# A nanobody against GMP synthase

The nanobody covers a helix and neighbouring loops on GMP synthase from Chromobacteriaceae, a surface that mixes aromatic and aliphatic side chains with polar and acidic ones. All structures and binding outcomes described here are computed, not measured.

Target sequence: MKPIAIIQHVSLDGPEYFLDYLNRQAIPSRVFQVYAGDTLPEDVSLYAGVASFGGPMSVNDEALHDWILPEIAFLQRAIAADVPVIGHCLGGQLLARALGARVVKADIPEIGWIDLQTEPGTLARAWFGECSPLRVFQWHSDTFALPEGASLLVSSPYCRNQAFLYGGKHLGMQFHCEVKVEMIRQWLQVGYQEIDAHDLPSVMSAEGIAASLEMGMAQSHAQADVIYQRWLRGVYG

Starting nanobody: QLQLVESGGGLVQAGGSMRLSCAASRNVENFEVGWHRQAPGKQRELVAKIYRDSTSYADSVKGRFTISRDNTKNTVYLQMNSLKVEDTAVYYCAAKAILSGYEYWGQGTQVTVSS

Predicted complex (target, then binder):
Amino acid sequence: MKPIAIIQHVSLDGPEYFLDYLNRQAIPSRVFQVYAGDTLPEDVSLYAGVASFGGPMSVNDEALHDWILPEIAFLQRAIAADVPVIGHCLGGQLLARALGARVVKADIPEIGWIDLQTEPGTLARAWFGECSPLRVFQWHSDTFALPEGASLLVSSPYCRNQAFLYGGKHLGMQFHCEVKVEMIRQWLQVGYQEIDAHDLPSVMSAEGIAASLEMGMAQSHAQADVIYQRWLRGVYG
Amino acid sequence: QLQLVESGGGLVQAGGSMRLSCAASRNVENFEVGWHRQAPGKQRELVAKIYRDSTSYADSVKGRFTISRDNTKNTVYLQMNSLKVEDTAVYYCAAKAILSGYEYWGQGTQVTVSS
Repeated sequence: MKPIAIIQHVSLDGPEYFLDYLNRQAIPSRVFQVYAGDTLPEDVSLYAGVASFGGPMSVNDEALHDWILPEIAFLQRAIAADVPVIGHCLGGQLLARALGARVVKADIPEIGWIDLQTEPGTLARAWFGECSPLRVFQWHSDTFALPEGASLLVSSPYCRNQAFLYGGKHLGMQFHCEVKVEMIRQWLQVGYQEIDAHDLPSVMSAEGIAASLEMGMAQSHAQADVIYQRWLRGVYG
Repeated sequence: QLQLVESGGGLVQAGGSMRLSCAASRNVENFEVGWHRQAPGKQRELVAKIYRDSTSYADSVKGRFTISRDNTKNTVYLQMNSLKVEDTAVYYCAAKAILSGYEYWGQGTQVTVSS
């Protein structure tokens, strides 16, 4: 069984529940910590799928991060070879960029538990299930345009493009379905001042995030199971 | 909302020293705070940045400029020594959130180094 390539961009934002899901399914994976000097292979055919995760970087800061252009190229090779890609937050933005879409600063940031609306139709239901609204964890300030040829699957009141599907197999998401309780607690510890910097309807207080943590996490992981099962169907058939 | 106000700029002779201050309206202890500069007709460039105990500098200022912070005053400083005419620019303070990457920018302060 070919492994899943996992791309991590920062120590504070790892694969988390995605890796737990793969391990429960006995699916092999390899983590590339590109921020720590790991290099992505030229031959994408060594992997059954590619999963890219979050980070605070802009996809447009190629001059600051030597892994951005190589990762975009790797994702382009995966798309061309019909190797399924799943992107979370920054990883979703990198996938959008690999498909030729612009990534820009969002009108306002989204931080905390945010309700998404699924687009009407059978495609959004196939990938996200019957639940609408869909409650997810957000921590982002950039957004992606919808790539040409992609289908929009979910939106939020603050950011229209929350998830897209390209080629039936490549899913880009702006939100975090992979986070775990301990990671969110760590993010609250280091991000409290960022929350305090905003007085916006799209930014939940640290206390509000913490108060909803157990219920929000259970809902998020149930949703992640739906998303990951559907994506892996395209990976292994 | 977080606001950043730069001060301390002005006219200085080459070889002189100057200290810039960036006063934040909120606690920025867990932000990456940087000084950037833009000379006439040039692109804005990063000069120095600080996050917690970690600092970094552009090669052109290394050894001459020092970035520091006073969290009790919500202020980040840029100490500029051995100033050159080439250091003439508008200096901007920016704070970057370490989780979202959102950036807050000040209005800038002019530094002019005369020969």

Numbering is sequential along each chain, not by an antibody scheme. At the start, the binder's CDR1 loop lies along target Gln193, Glu194 and Asp196, while CDR3 reaches target Trp139, Ser141 and Trp187. Each design is compared with its parent, the best design so far.

## The CDR3 tip and CDR1 along the helix

Design 1, Leu99Trp/Ser100Glu, is predicted to weaken binding. In the parent, binder Leu99 nestles against target Trp139, Trp187 and Val190, and binder Ser100 hydrogen-bonds to target Glu194. The variant cannot be placed reliably. Tryptophan may crowd the hydrophobic patch and glutamate may repel Glu194, but their effects cannot be separated.

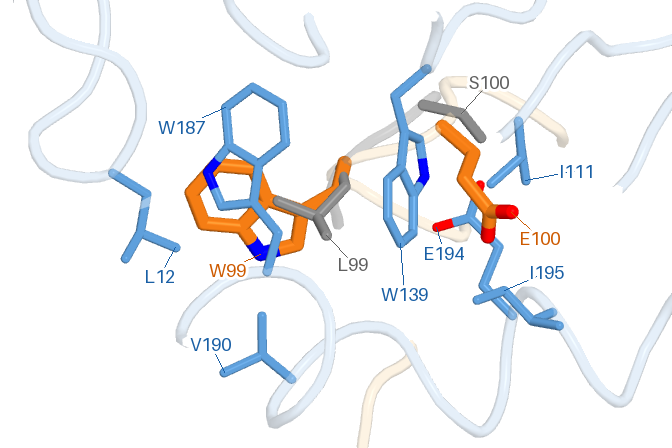
Leu99Trp/Ser100Glu laid onto the parent's pose, with old side chains gray, new ones orange, and target residues including Trp139, Trp187 and Glu194 blue. Each close-up shows one of several predicted models, with close polar atoms joined by dashes; a bond that most other predictions lack is treated as absent in the text.

Design 2, Asn27Gly, is favored by the calculation and becomes the parent. Binder Asn27 rests against target Gln193, whereas glycine only grazes it. The gains come nearby: binder Glu29 now lies against Gln193 and hydrogen-bonds to it, and binder Arg26 settles against target Asp196. Removing the side chain plausibly gives CDR1 the room or backbone freedom to fit the helix.

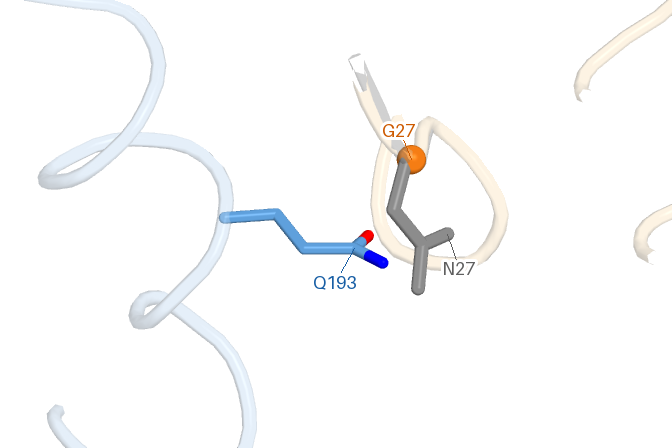
Asn27Gly beside target Gln193.

Design 3, Gly27Asn/Ile98Phe, is inferior by the score. The parent's Ile98 lightly brushes target Leu12, Pro56 and Val190, and no dependable pose shows where a phenyl ring would go. Undoing the favorable glycine could account for the loss by itself.

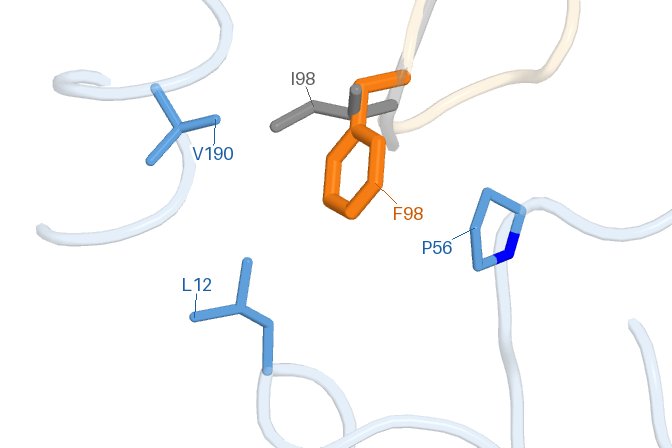
Ile98Phe with target Leu12, Pro56 and Val190.

With Gly27Asn/Arg52Tyr, design 4 is less likely to bind, by the model. Binder Arg52, in CDR2, has only glancing contact with target Val190, and the variant's placement is uncertain. Because asparagine again returns beside target Gln193, little can be inferred about the tyrosine.

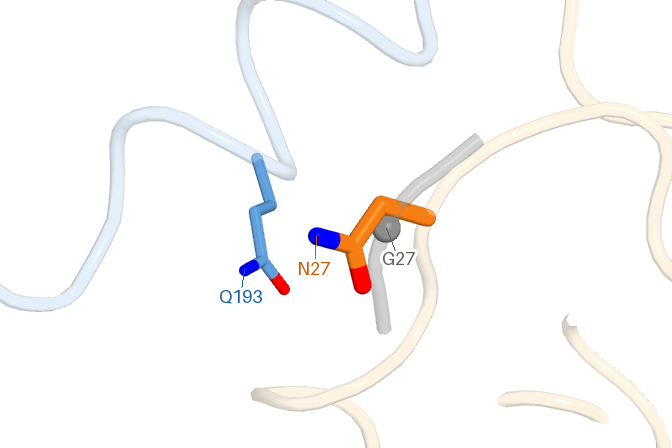
Gly27Asn next to target Gln193.

Design 5 carries Ser100Tyr alone and is predicted to weaken binding greatly. Binder Ser100 fits against target His140, bonding through its backbone to target Ser141 and through its hydroxyl to target Glu194. No convincing pose emerges with tyrosine. Its hydroxyl sits at the end of a large ring, probably too far out to replace that of serine in this confined space.

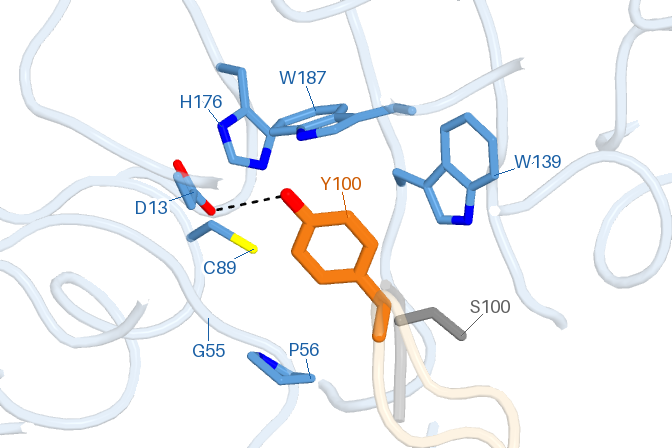
Ser100Tyr among target residues including Pro56, Cys89, Trp139 and His176.

The calculation strongly disfavors design 6, Val28Pro/Gly101Asn. In the parent, binder Val28 skims target Gln193, and the backbone of binder Gly101 hydrogen-bonds to target Lys105. The new contacts are unresolved. Both replacements restrict backbone shape, so either could distort its loop.

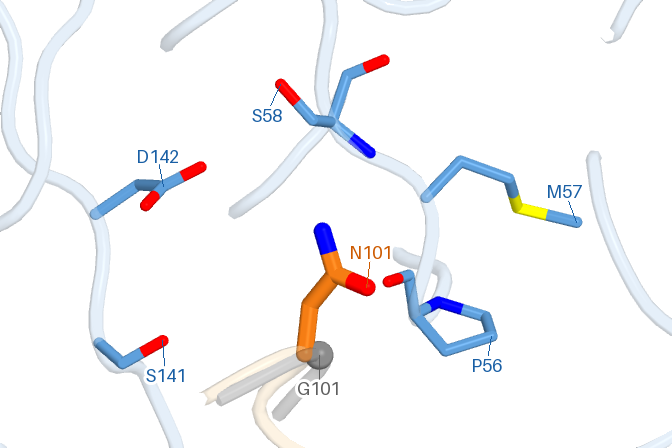
Gly101Asn near target Pro56, Met57, Ser58, Ser141 and Asp142.

Design 7, Arg26His/Val28Thr, is about level by the score, and the parent stays. Binder His26 keeps arginine's hydrogen bond to the backbone of target Asp196, though not its packing, and Thr28 touches target Gln193 as lightly as valine does. These positions appear to tolerate some variety.

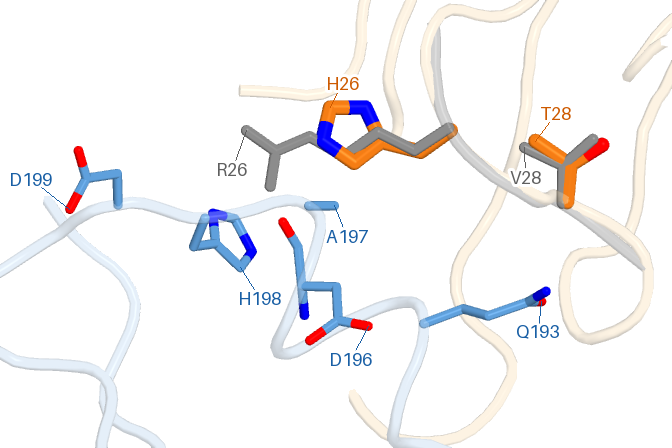
Arg26His/Val28Thr facing target Gln193 and Asp196 through Asp199.

Design 8, Leu99Gly/Tyr102Phe, is far less likely to bind, by the model, and has no trustworthy pose. Binder Tyr102 lies against target Pro109, Ser141 and His198, contacts that phenylalanine could in principle keep. Glycine removes the whole side chain that meets target Trp139, Trp187 and Val190, making it the likelier cause, although it is not tested alone.

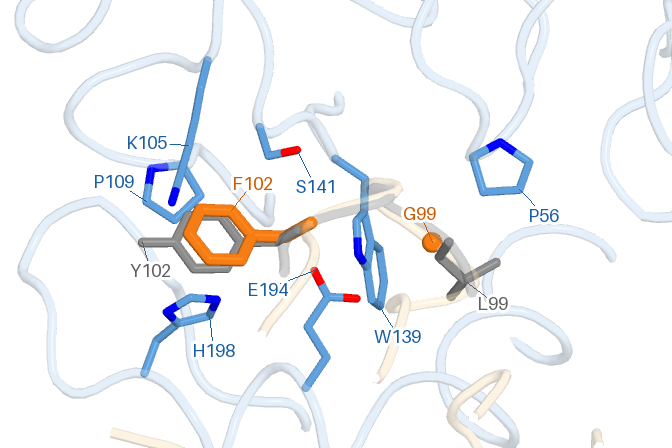
Leu99Gly/Tyr102Phe with target residues including Pro109, Trp139, Ser141 and His198.

Weaker binding is predicted for design 9, Glu29Gly/Ile98Gly. Binder Glu29 holds target Gln193 through both backbone and side-chain hydrogen bonds, while Ile98 sits loosely near target Val190. The variant finds no well-defined position. Lost side-chain contacts and floppier loops could both contribute.

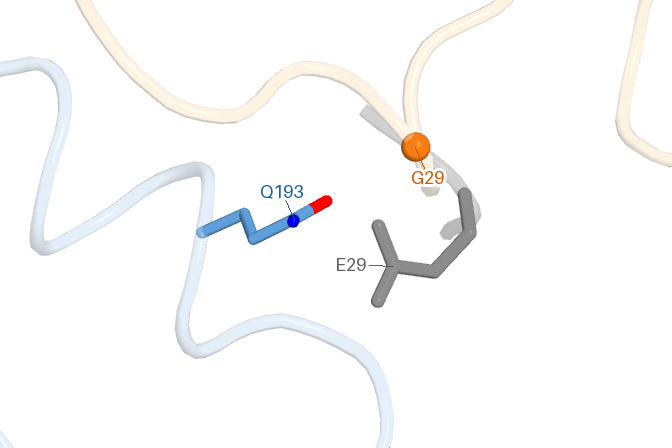
Glu29Gly beside target Gln193.

## Around target Ser141 and Glu194

Design 10, Val28Ile/Tyr102Gln, is superior by the score, and both replacements carry forward. Binder Ile28 remains marginal against target Gln193. Gln102 still touches target Ser141 but gives up tyrosine's backbone bond to it and the packing against target Pro109 and His198. Binder Tyr104 also loses its packing against target Ala197. In exchange, the backbones of binder Ile98, Leu99 and Ser100 hydrogen-bond to target Glu194. The slimmer glutamine may let CDR3 settle around that acidic residue, though neither replacement is isolated.

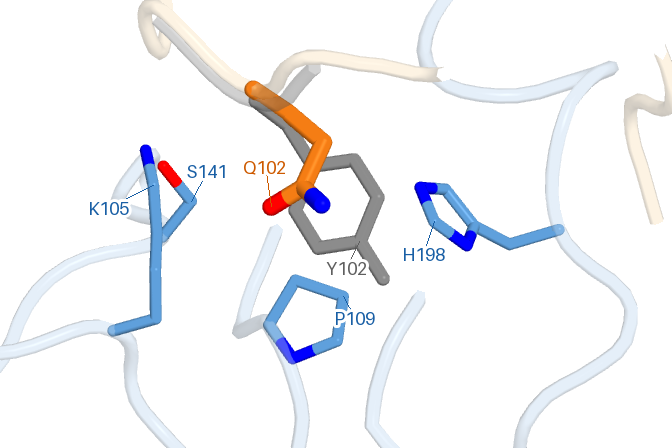
Tyr102Gln with target Lys105, Pro109, Ser141 and His198.

Design 11, Gly27Leu/Leu99Ser, is heavily disfavored by the calculation. Its pose is uncertain, but serine offers only a small polar group where binder Leu99 meets target Trp139, Trp187 and Val190. Leucine at binder position 27 also restores bulk near target Gln193, so either replacement may be costly.

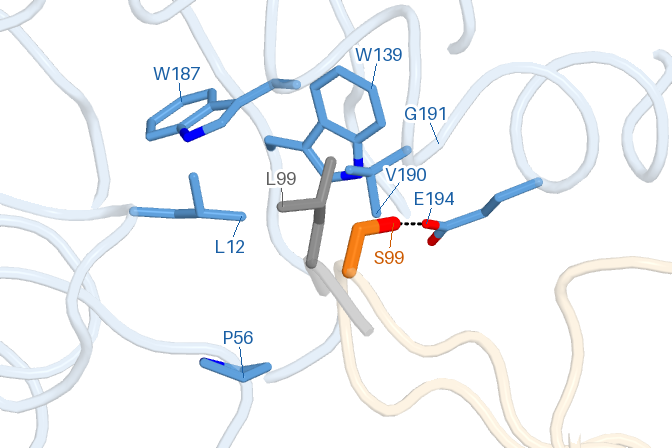
Leu99Ser amid target residues including Trp139, Trp187, Val190 and Glu194.

Ile28Phe/Ala97Ile makes design 12 far inferior by the score. Binder Ala97 sits directly against target Glu194, whereas Ile28 hardly reaches target Gln193. A branched side chain at 97 might disrupt the bonds around Glu194, but without a reliable pose the phenylalanine cannot be excluded.

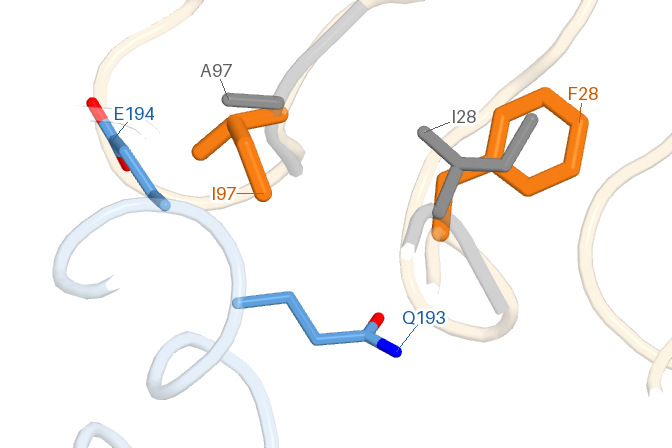
Ile28Phe/Ala97Ile with target Gln193 and Glu194.

Design 13, Ile98His, is predicted to weaken binding sharply. Like the parent's isoleucine, binder His98 contacts target Val190 and makes a backbone hydrogen bond to target Glu194, so the contacts do not explain the drop. A polar ring may simply be a poorer neighbour for valine.

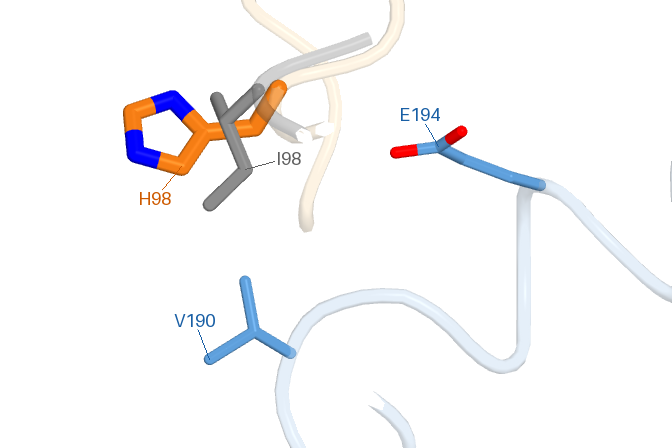
Ile98His beside target Val190 and Glu194.

## The helix face and the loop beyond it

Design 14, Asn30Leu/Ile98Pro, is more likely to bind, by the model, and takes over as parent. Binder Asn30 lies against target Val190; leucine instead meets target Tyr192 and Gln193, retaining the backbone bond to Gln193. Binder Pro98, which has no amide hydrogen, loses the backbone bond to target Glu194 but fits against both Val190 and Glu194. Nonpolar packing by leucine, stiffening by proline, or both may underlie the gain.

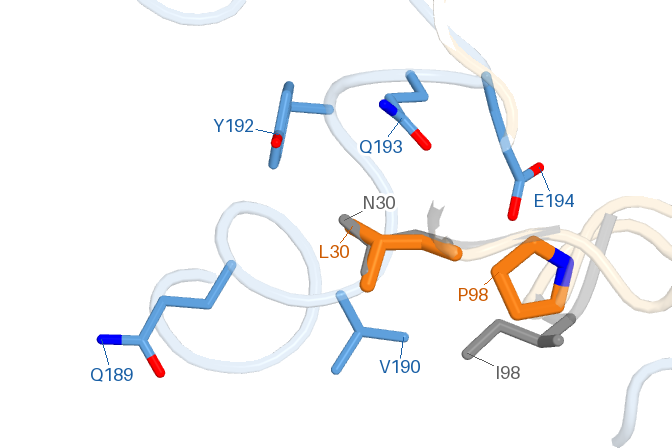
Asn30Leu/Ile98Pro along target Gln189, Val190, Tyr192, Gln193 and Glu194.

The calculation disfavors design 15, Gly27Asn/Ile28Val. Binder Val28, like isoleucine, scarcely meets the target. Asn27 gains packing and a hydrogen bond with target Gln193, while binder Glu29 loses its own packing and side-chain bond there. This mirrors design 2 and suggests that Asn27 displaces a more useful partner for Gln193.

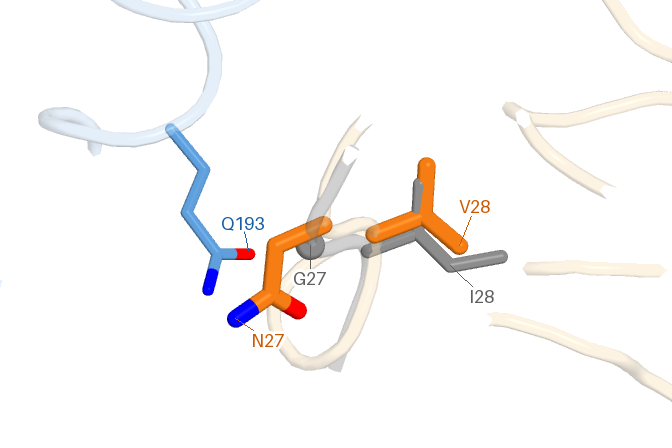
Gly27Asn/Ile28Val around target Gln193.

Design 16, Arg26Lys/Tyr104Leu, leaves predicted binding essentially unchanged and is not kept. Binder Lys26 preserves the bond to the backbone of target Asp196 but lacks the salt bridge that Arg26 now makes with target Asp199. Leu104 has no persistent contact, whereas tyrosine rests on target Ala197 and His198 and hydrogen-bonds to the latter. A new bond from binder Gln102 to His198 may compensate.

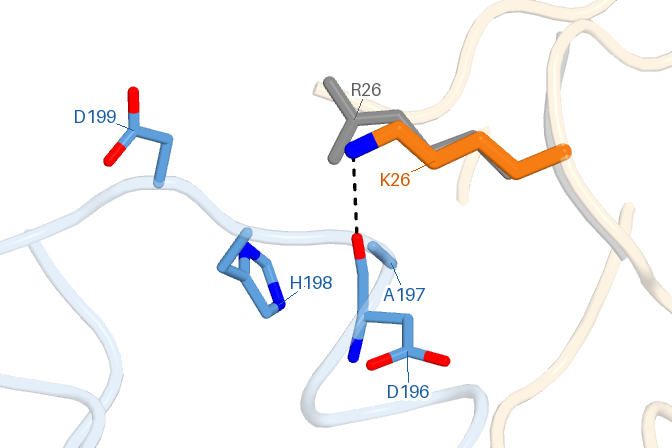
Arg26Lys with target Asp196, Ala197, His198 and Asp199.

## The whole interface

The best overall is design 14, which carries Asn27Gly/Val28Ile/Asn30Leu/Ile98Pro/Tyr102Gln. It is far superior to the start by the score, and its interface is predicted with moderate confidence.

Final nanobody: QLQLVESGGGLVQAGGSMRLSCAASRGIELFEVGWHRQAPGKQRELVAKIYRDSTSYADSVKGRFTISRDNTKNTVYLQMNSLKVEDTAVYYCAAKAPLSGQEYWGQGTQVTVSS

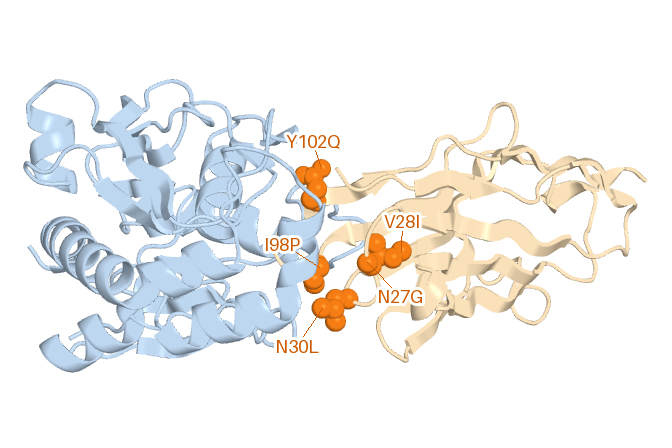
The final complex, with the target pale blue, the binder pale orange, and side chains that differ from the start as orange spheres.

The predictions favor a compact CDR3 tip, with Leu99 against target Trp139, Trp187 and Val190, a small hydroxyl side chain at 100, and backbone hydrogen bonds to target Glu194. Small Ala97 and Gly101 stay in every favored design. Proline at 98 and glutamine at 102 do well, each as part of a pair of replacements.

In CDR1, they favor glycine at 27, Glu29 bonded to target Gln193 and, alongside Pro98, a nonpolar Leu30 by target Tyr192. Binder positions 26 and 104 appear more forgiving, as does 28 among valine, threonine and isoleucine. The predictions argue most directly against asparagine at 27, histidine at 98 and tyrosine at 100. Paired replacements also caution against enlarging 97, or making 99 much larger, smaller or polar.